Researcher: The surface our nanobody covers spans strands, helices and loops of a CBS domain-containing protein from Pseudonocardiaceae.

The target is: MELATAPVISIDDETDALAALRAMHTNQIRHLPVLSAGSCVGIVSETDLLTGLLTRTRGPLPTCGELCRRPAPSVDERASRAHVARVMRESASDAVVVWSGRHVVGVLTAVDLVRSLVQEGETP

The starting nanobody is: EVQLVESGGGLVQPGGSLRLSCTASGMVTNIKSMGWYRQAPGNQRELAATISSSGRIKYADSVKGRFTISRDKNTVYLQMNSLKPEDTAVYYCHLKLGLDEYLIISYWGQGTQVTVSS

Modelled complex:
Amino acid sequence: MELATAPVISIDDETDALAALRAMHTNQIRHLPVLSAGSCVGIVSETDLLTGLLTRTRGPLPTCGELCRRPAPSVDERASRAHVARVMRESASDAVVVWSGRHVVGVLTAVDLVRSLVQEGETP
Amino acid sequence: EVQLVESGGGLVQPGGSLRLSCTASGMVTNIKSMGWYRQAPGNQRELAATISSSGRIKYADSVKGRFTISRDKNTVYLQMNSLKPEDTAVYYCHLKLGLDEYLIISYWGQGTQVTVSS
């Protein structure tokens, strides 16, 4: 929980990839939980959005719902750092969604995990 | 930056009442919804009640008819009547804002304890 105490920023599944990328850039974030009818159905990365845009040459822009990873790589709020790292490795993802039951309470990135380990090592 | 301040929790006997309040302070604009979630020891966080910016209200089945949610500007209230031991939990305030045209930010309060016991 402490690793994910920042507010949770998310995006609706119907938002197109270009709009999502602009929102990511404006807000300096690279991963977004994707919501369908208010419930998290996946997570989308900057790379997922870029890949989707580069491979879609005709028709309407792809949406976050189409491009997100389903299910999102996920951990429970009580998960150990080791478990989080294992999920990231197994899913080949540098971010996981943190859940309390059916509710997203945070997002953890690989950078957040590394930062936490550095802070622990610095505490006498 | 936005902070949520919860109050109104405490100890009450079965059948009693409590009124929770939660005020969102700071740069609070574009509220999409406010609500209350609860988490009993050893259990997962679950919805109790939400109210949208348009006034649409949703209750968990377990509290329907006993709890009433209302909102006044940046403050959300939960009137809890006919309390049961099963209502014992930490109650978390939840706020959804629109960050920009596309993004939603969710904030969670630190929680306020409600204990129902004889």

Modeller: Every structure and binding effect here is computed, not measured. Numbering is sequential, not an antibody scheme. The binder's CDR3 loop runs along the target's Val8–Ile11 strand, while its framework meets the target around Glu77 and Ser100–Val105.

Researcher: All swaps are in the binder. Would tryosine in place of Ser106 bind less well than the start?

Modeller: Yes, it is predicted to. Ser106 makes a backbone hydrogen bond with the target's Val8. Tyrosine gives that up and rests against Leu35, apparently a poor trade.

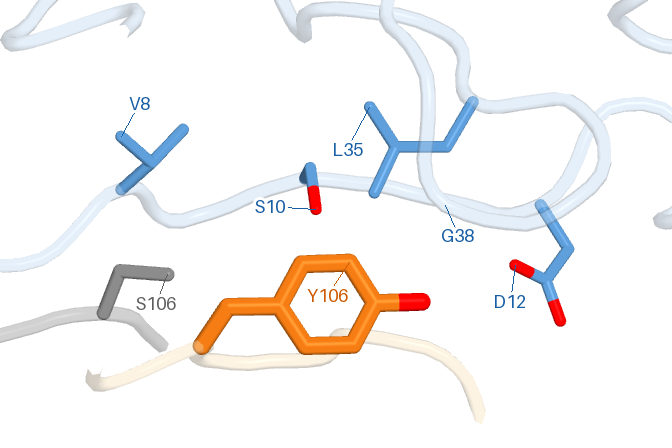
Tyrosine in place of Ser106 near target Val8 and Leu35, with the old side chain gray, the new orange and the target blue. Only one of the repeated predictions is pictured each time, with dashes for its possible hydrogen bonds; the text goes by what most predictions agree on, which may be fewer bonds.

Researcher: Is arginine in place of Tyr102 an upgrade or a downgrade?

Modeller: A predicted sideways move, so we keep tyrosine. Arginine still touches the target's Thr15 but not Ala19, and the binder's Asp100 and Leu103 lose contact with Asn27. Those losses carry no evident cost.

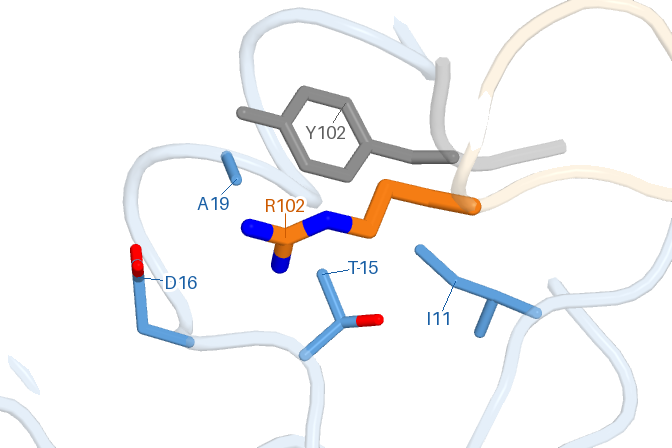
Arginine in place of Tyr102 near target Thr15 and Ala19.

Researcher: How would tryptophan in place of Leu103, with tyrosine in place of Ile104, change the interaction?

Modeller: It would weaken greatly in the model. Leu103 nestles among the target's Ile9, Ile11, Ala23, Asn27 and Leu32, and Ile104 bonds backbone to backbone with Ser10. The variant has no reliable placement; crowding is plausible, but neither swap is isolated.

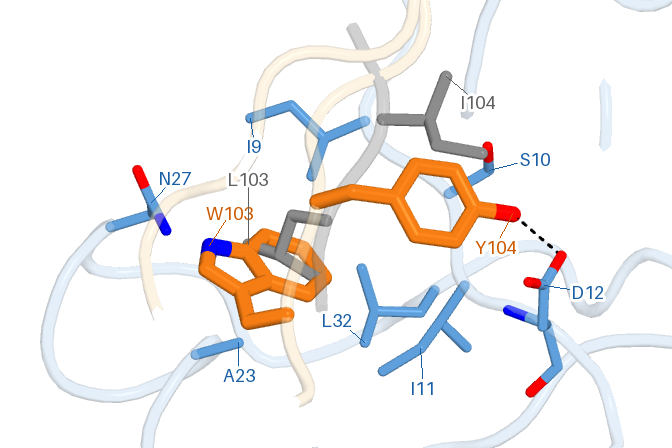
Tryptophan in place of Leu103 and tyrosine in place of Ile104 near target Ile9 and Ser10.

Researcher: Does glutamine in place of Leu99, with tyrosine in place of Ser106, weaken binding?

Modeller: Yes, by prediction. Leu99 lies against the target's hydrophobic Ile9, but the new contacts are uncertain. Tyrosine is unfavorable alone, so glutamine's share is unknown.

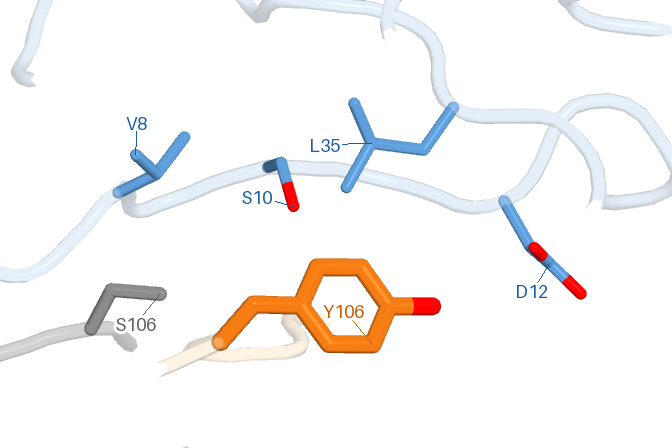
Tyrosine in place of Ser106 near target Val8 and Leu35.

Researcher: Would phenylalanine in place of Leu103 bind less well?

Modeller: Yes, far less well, the model says, and it finds no convincing pose. Leucine's largely hydrophobic pocket probably cannot accommodate a rigid ring.

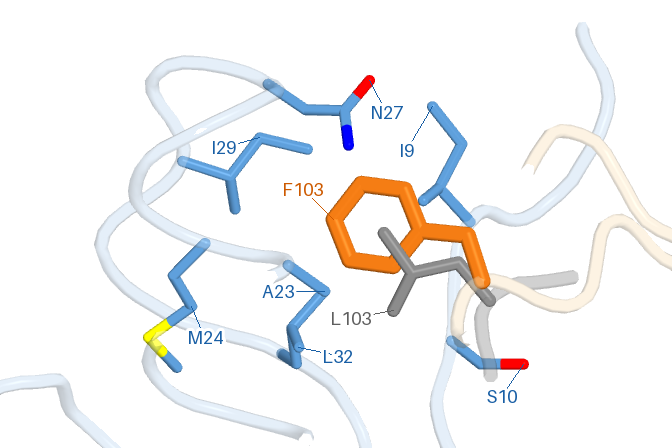
Phenylalanine in place of Leu103 near target Ile9, Ala23 and Leu32.

Researcher: Is methionine in place of Tyr102 an upgrade or a downgrade?

Modeller: Neither, in predicted binding, and tyrosine stays. Methionine keeps the target's Ala19 and trades Thr15 for Ile11 and Ala23. This spot seems to accept varied long side chains.

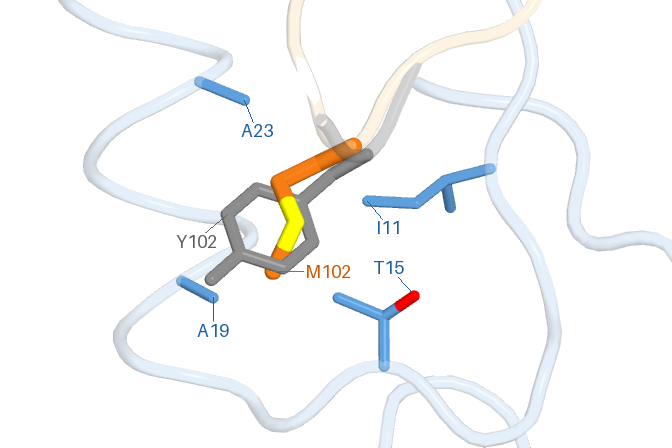
Methionine in place of Tyr102 near target Ile11, Ala19 and Ala23.

Researcher: How would phenylalanine in place of Tyr102, with lysine in place of Ser106, change things?

Modeller: It would weaken predicted binding. Phenylalanine adds the target's Ile11 to Thr15 and Ala19, and lysine retains the Val8 backbone bond, so the contacts don't explain the decline.

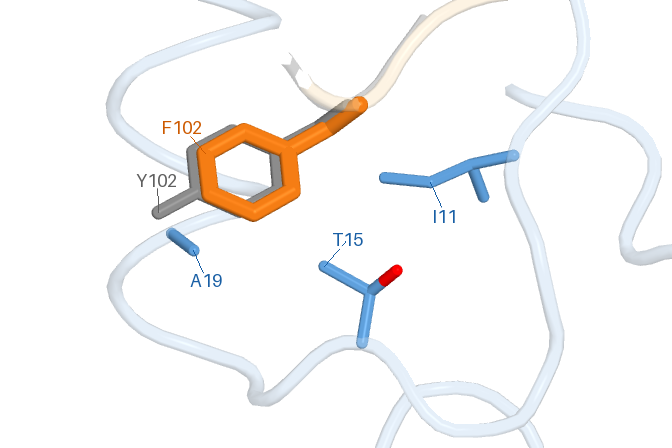
Phenylalanine in place of Tyr102 near target Ile11, Thr15 and Ala19.

Researcher: Does methionine in place of Leu97, with threonine in place of Ile104, weaken binding?

Modeller: No, it strengthens modelled binding, and the pair enters the working design. Neither side chain at 97 touches the target consistently, and threonine preserves the backbone bond with Ser10. Threonine suits strands and is more polar than isoleucine, but either swap could be responsible.

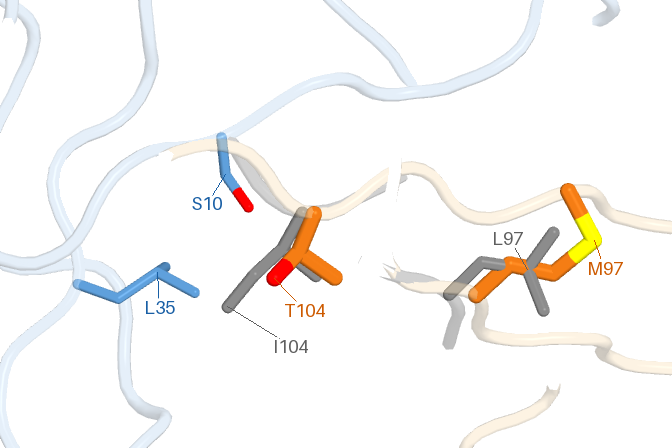
Methionine in place of Leu97 and threonine in place of Ile104 near target Ser10 and Leu35.

Researcher: Would tyrosine in place of Leu103, with glutamine in place of Thr104, bind less well than that working design?

Modeller: Yes, much less well by prediction. With no trustworthy pose, neither the pocket contacts nor the Ser10 bond can be confirmed. It echoes phenylalanine at 103, though glutamine may contribute.

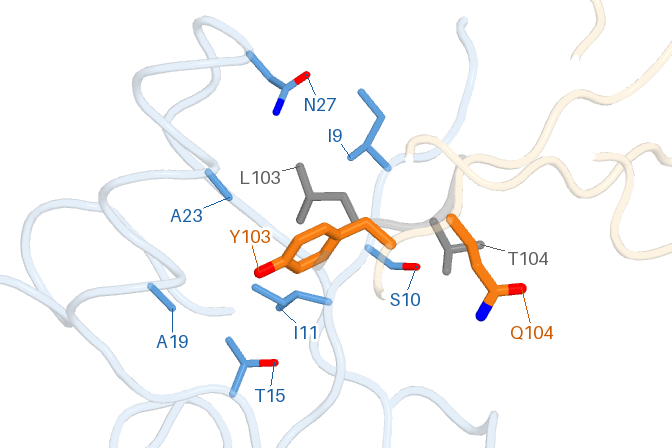
Tyrosine in place of Leu103 and glutamine in place of Thr104, overlaid on the earlier pose near target Ile9 and Ser10.

Researcher: Is leucine in place of Ile105, with asparagine in place of Ser106, an upgrade or a downgrade?

Modeller: A large predicted downgrade. Ile105 sits against the target's Pro7 and Ile9, beside Ser106's bond to Val8, and the variant's placement is unresolved. Both newcomers favor strands less, which might loosen the pairing.

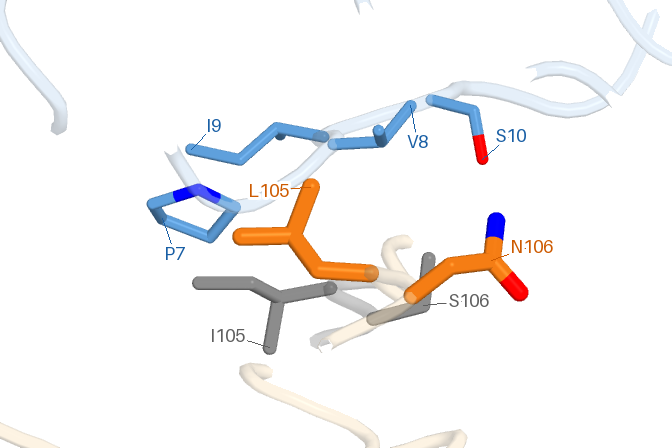
Leucine in place of Ile105 and asparagine in place of Ser106, overlaid on the earlier pose near target Pro7, Val8 and Ile9.

Researcher: How would proline in place of Gly98 change the interaction?

Modeller: It is expected to strengthen it, and proline joins the working design. Neither residue makes lasting target contact. Proline restricts the backbone, so it may hold CDR3 in a useful shape.

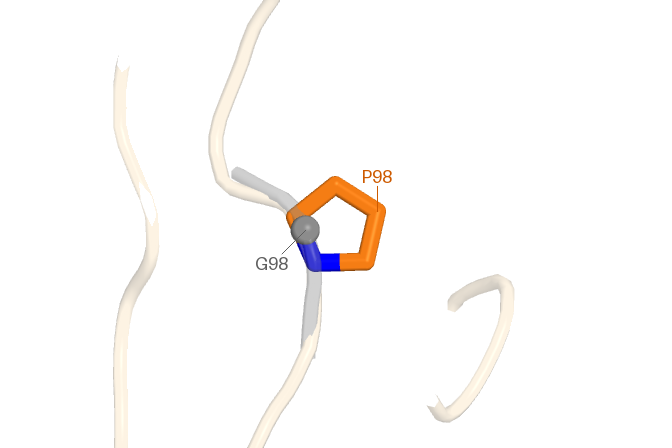
Proline in place of Gly98, with no target residue close enough to draw.

Researcher: Does serine in place of Leu103 weaken binding?

Modeller: Yes, severely in the model. The pose shifts, and serine only grazes the target's Ile9, Ser10 and Ala23. A small polar group presumably leaves leucine's pocket unfilled.

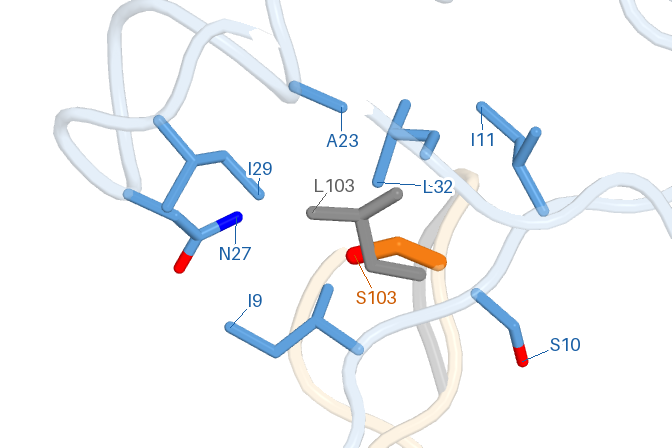
Serine in place of Leu103 near target Ile9, Ser10 and Ala23.

Researcher: Would isoleucine in place of Leu99 bind less well?

Modeller: Yes, that is the prediction. In the working design, leucine reaches the target's Ile9 and Asn27; isoleucine reaches only Ile9. Branching nearer the backbone may fit less well, though the lost contact need not be the cause.

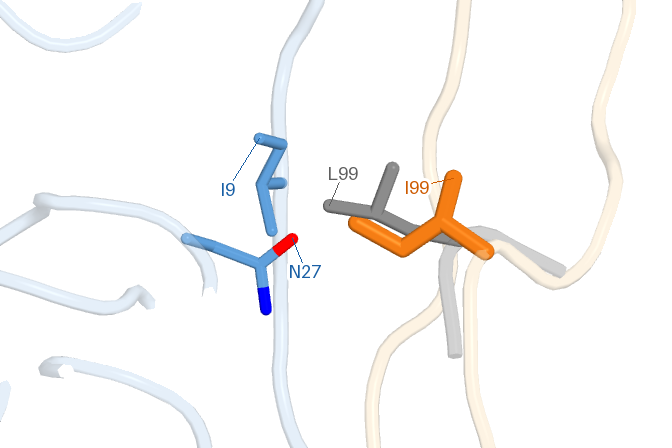
Isoleucine in place of Leu99 near target Ile9 and Asn27.

Researcher: Is tryptophan in place of Lys96 an upgrade or a downgrade?

Modeller: A predicted upgrade, which we carry forward. Lysine has no stable target contact, whereas tryptophan brushes Leu35 and Gly38. A ring may suit that nonpolar edge, but such light contact explains little. The gain comes despite the binder's Leu99 leaving Asn27.

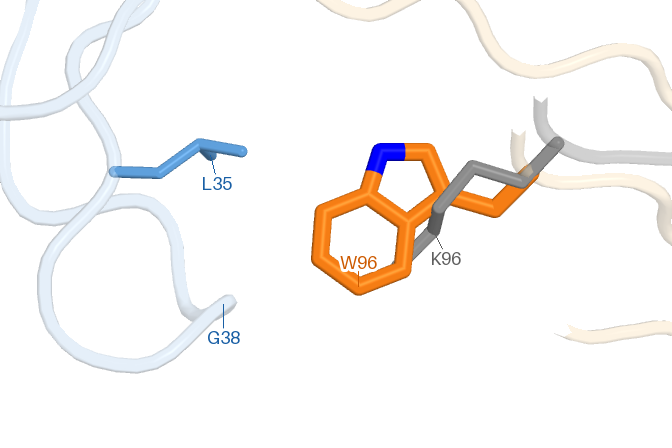
Tryptophan in place of Lys96 near target Leu35 and Gly38.

Researcher: How would isoleucine in place of Leu103, with aspartate in place of Ser106, change the interaction?

Modeller: It would sharply weaken computed binding. Isoleucine keeps the target's Ile9, Ile11 and Asn27 and gains Ser10, but loses Ala23 and Leu32. Aspartate retains the Val8 bond. Poorer pocket filling, the new charge or both could be to blame.

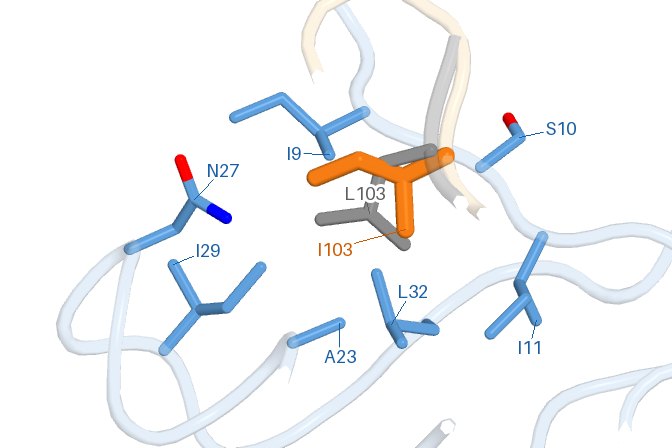
Isoleucine in place of Leu103 near target Ile9, Ala23 and Leu32.

Researcher: Does asparagine in place of Lys58 weaken binding?

Modeller: No, predicted binding looks unaffected, and lysine stays. This CDR2 position has no persistent target contact with either residue.

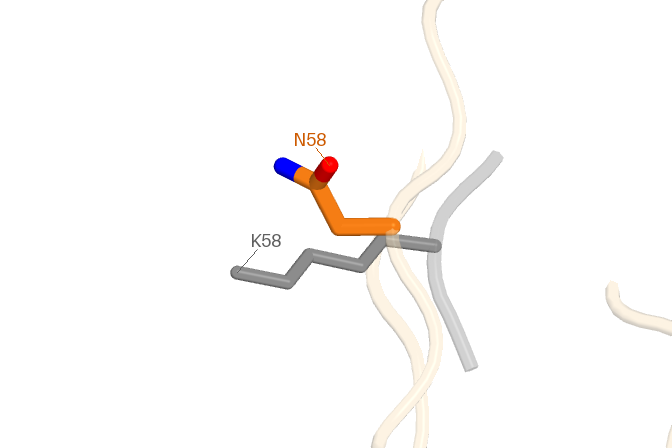
Asparagine in place of Lys58, with no target residue close enough to draw.

Researcher: Which design comes out best overall?

Modeller: The one with Trp96, Met97, Pro98 and Thr104, predicted to bind far better than the start, with a confidently modelled interface.

Its sequence is: EVQLVESGGGLVQPGGSLRLSCTASGMVTNIKSMGWYRQAPGNQRELAATISSSGRIKYADSVKGRFTISRDKNTVYLQMNSLKPEDTAVYYCHLWMPLDEYLTISYWGQGTQVTVSS

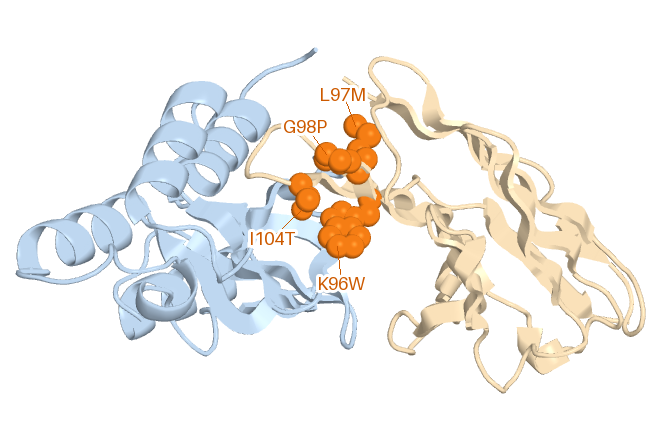
The final complex, target pale blue and binder pale orange, with changed side chains as orange spheres.

Researcher: What does this target want from a binder?

Modeller: The predictions favor a CDR3 paired with the target's strand, through backbone bonds from Thr104 to Ser10 and Ser106 to Val8. Leucine is favored at binder position 103, in the hydrophobic pocket. Binder Leu99, Ile105 and Tyr107 cover target Ile9 and Pro7, while Asp100 hydrogen-bonds to Asn27. Position 102 accepts tyrosine, methionine or arginine.

In the framework, which no round varies, Gln39 and Arg45 make polar contacts with the target's Glu77 and Ser100, and Tyr37 and Trp108 lie against its His103.

The predicted gains come from keeping that core while adding tryptophan at 96, proline at 98, and methionine at 97 together with threonine at 104. The predictions disfavor rings or a small polar residue at 103, and isoleucine at 99. Every variant replacing Ser106 also fares worse, though only tyrosine is tried alone.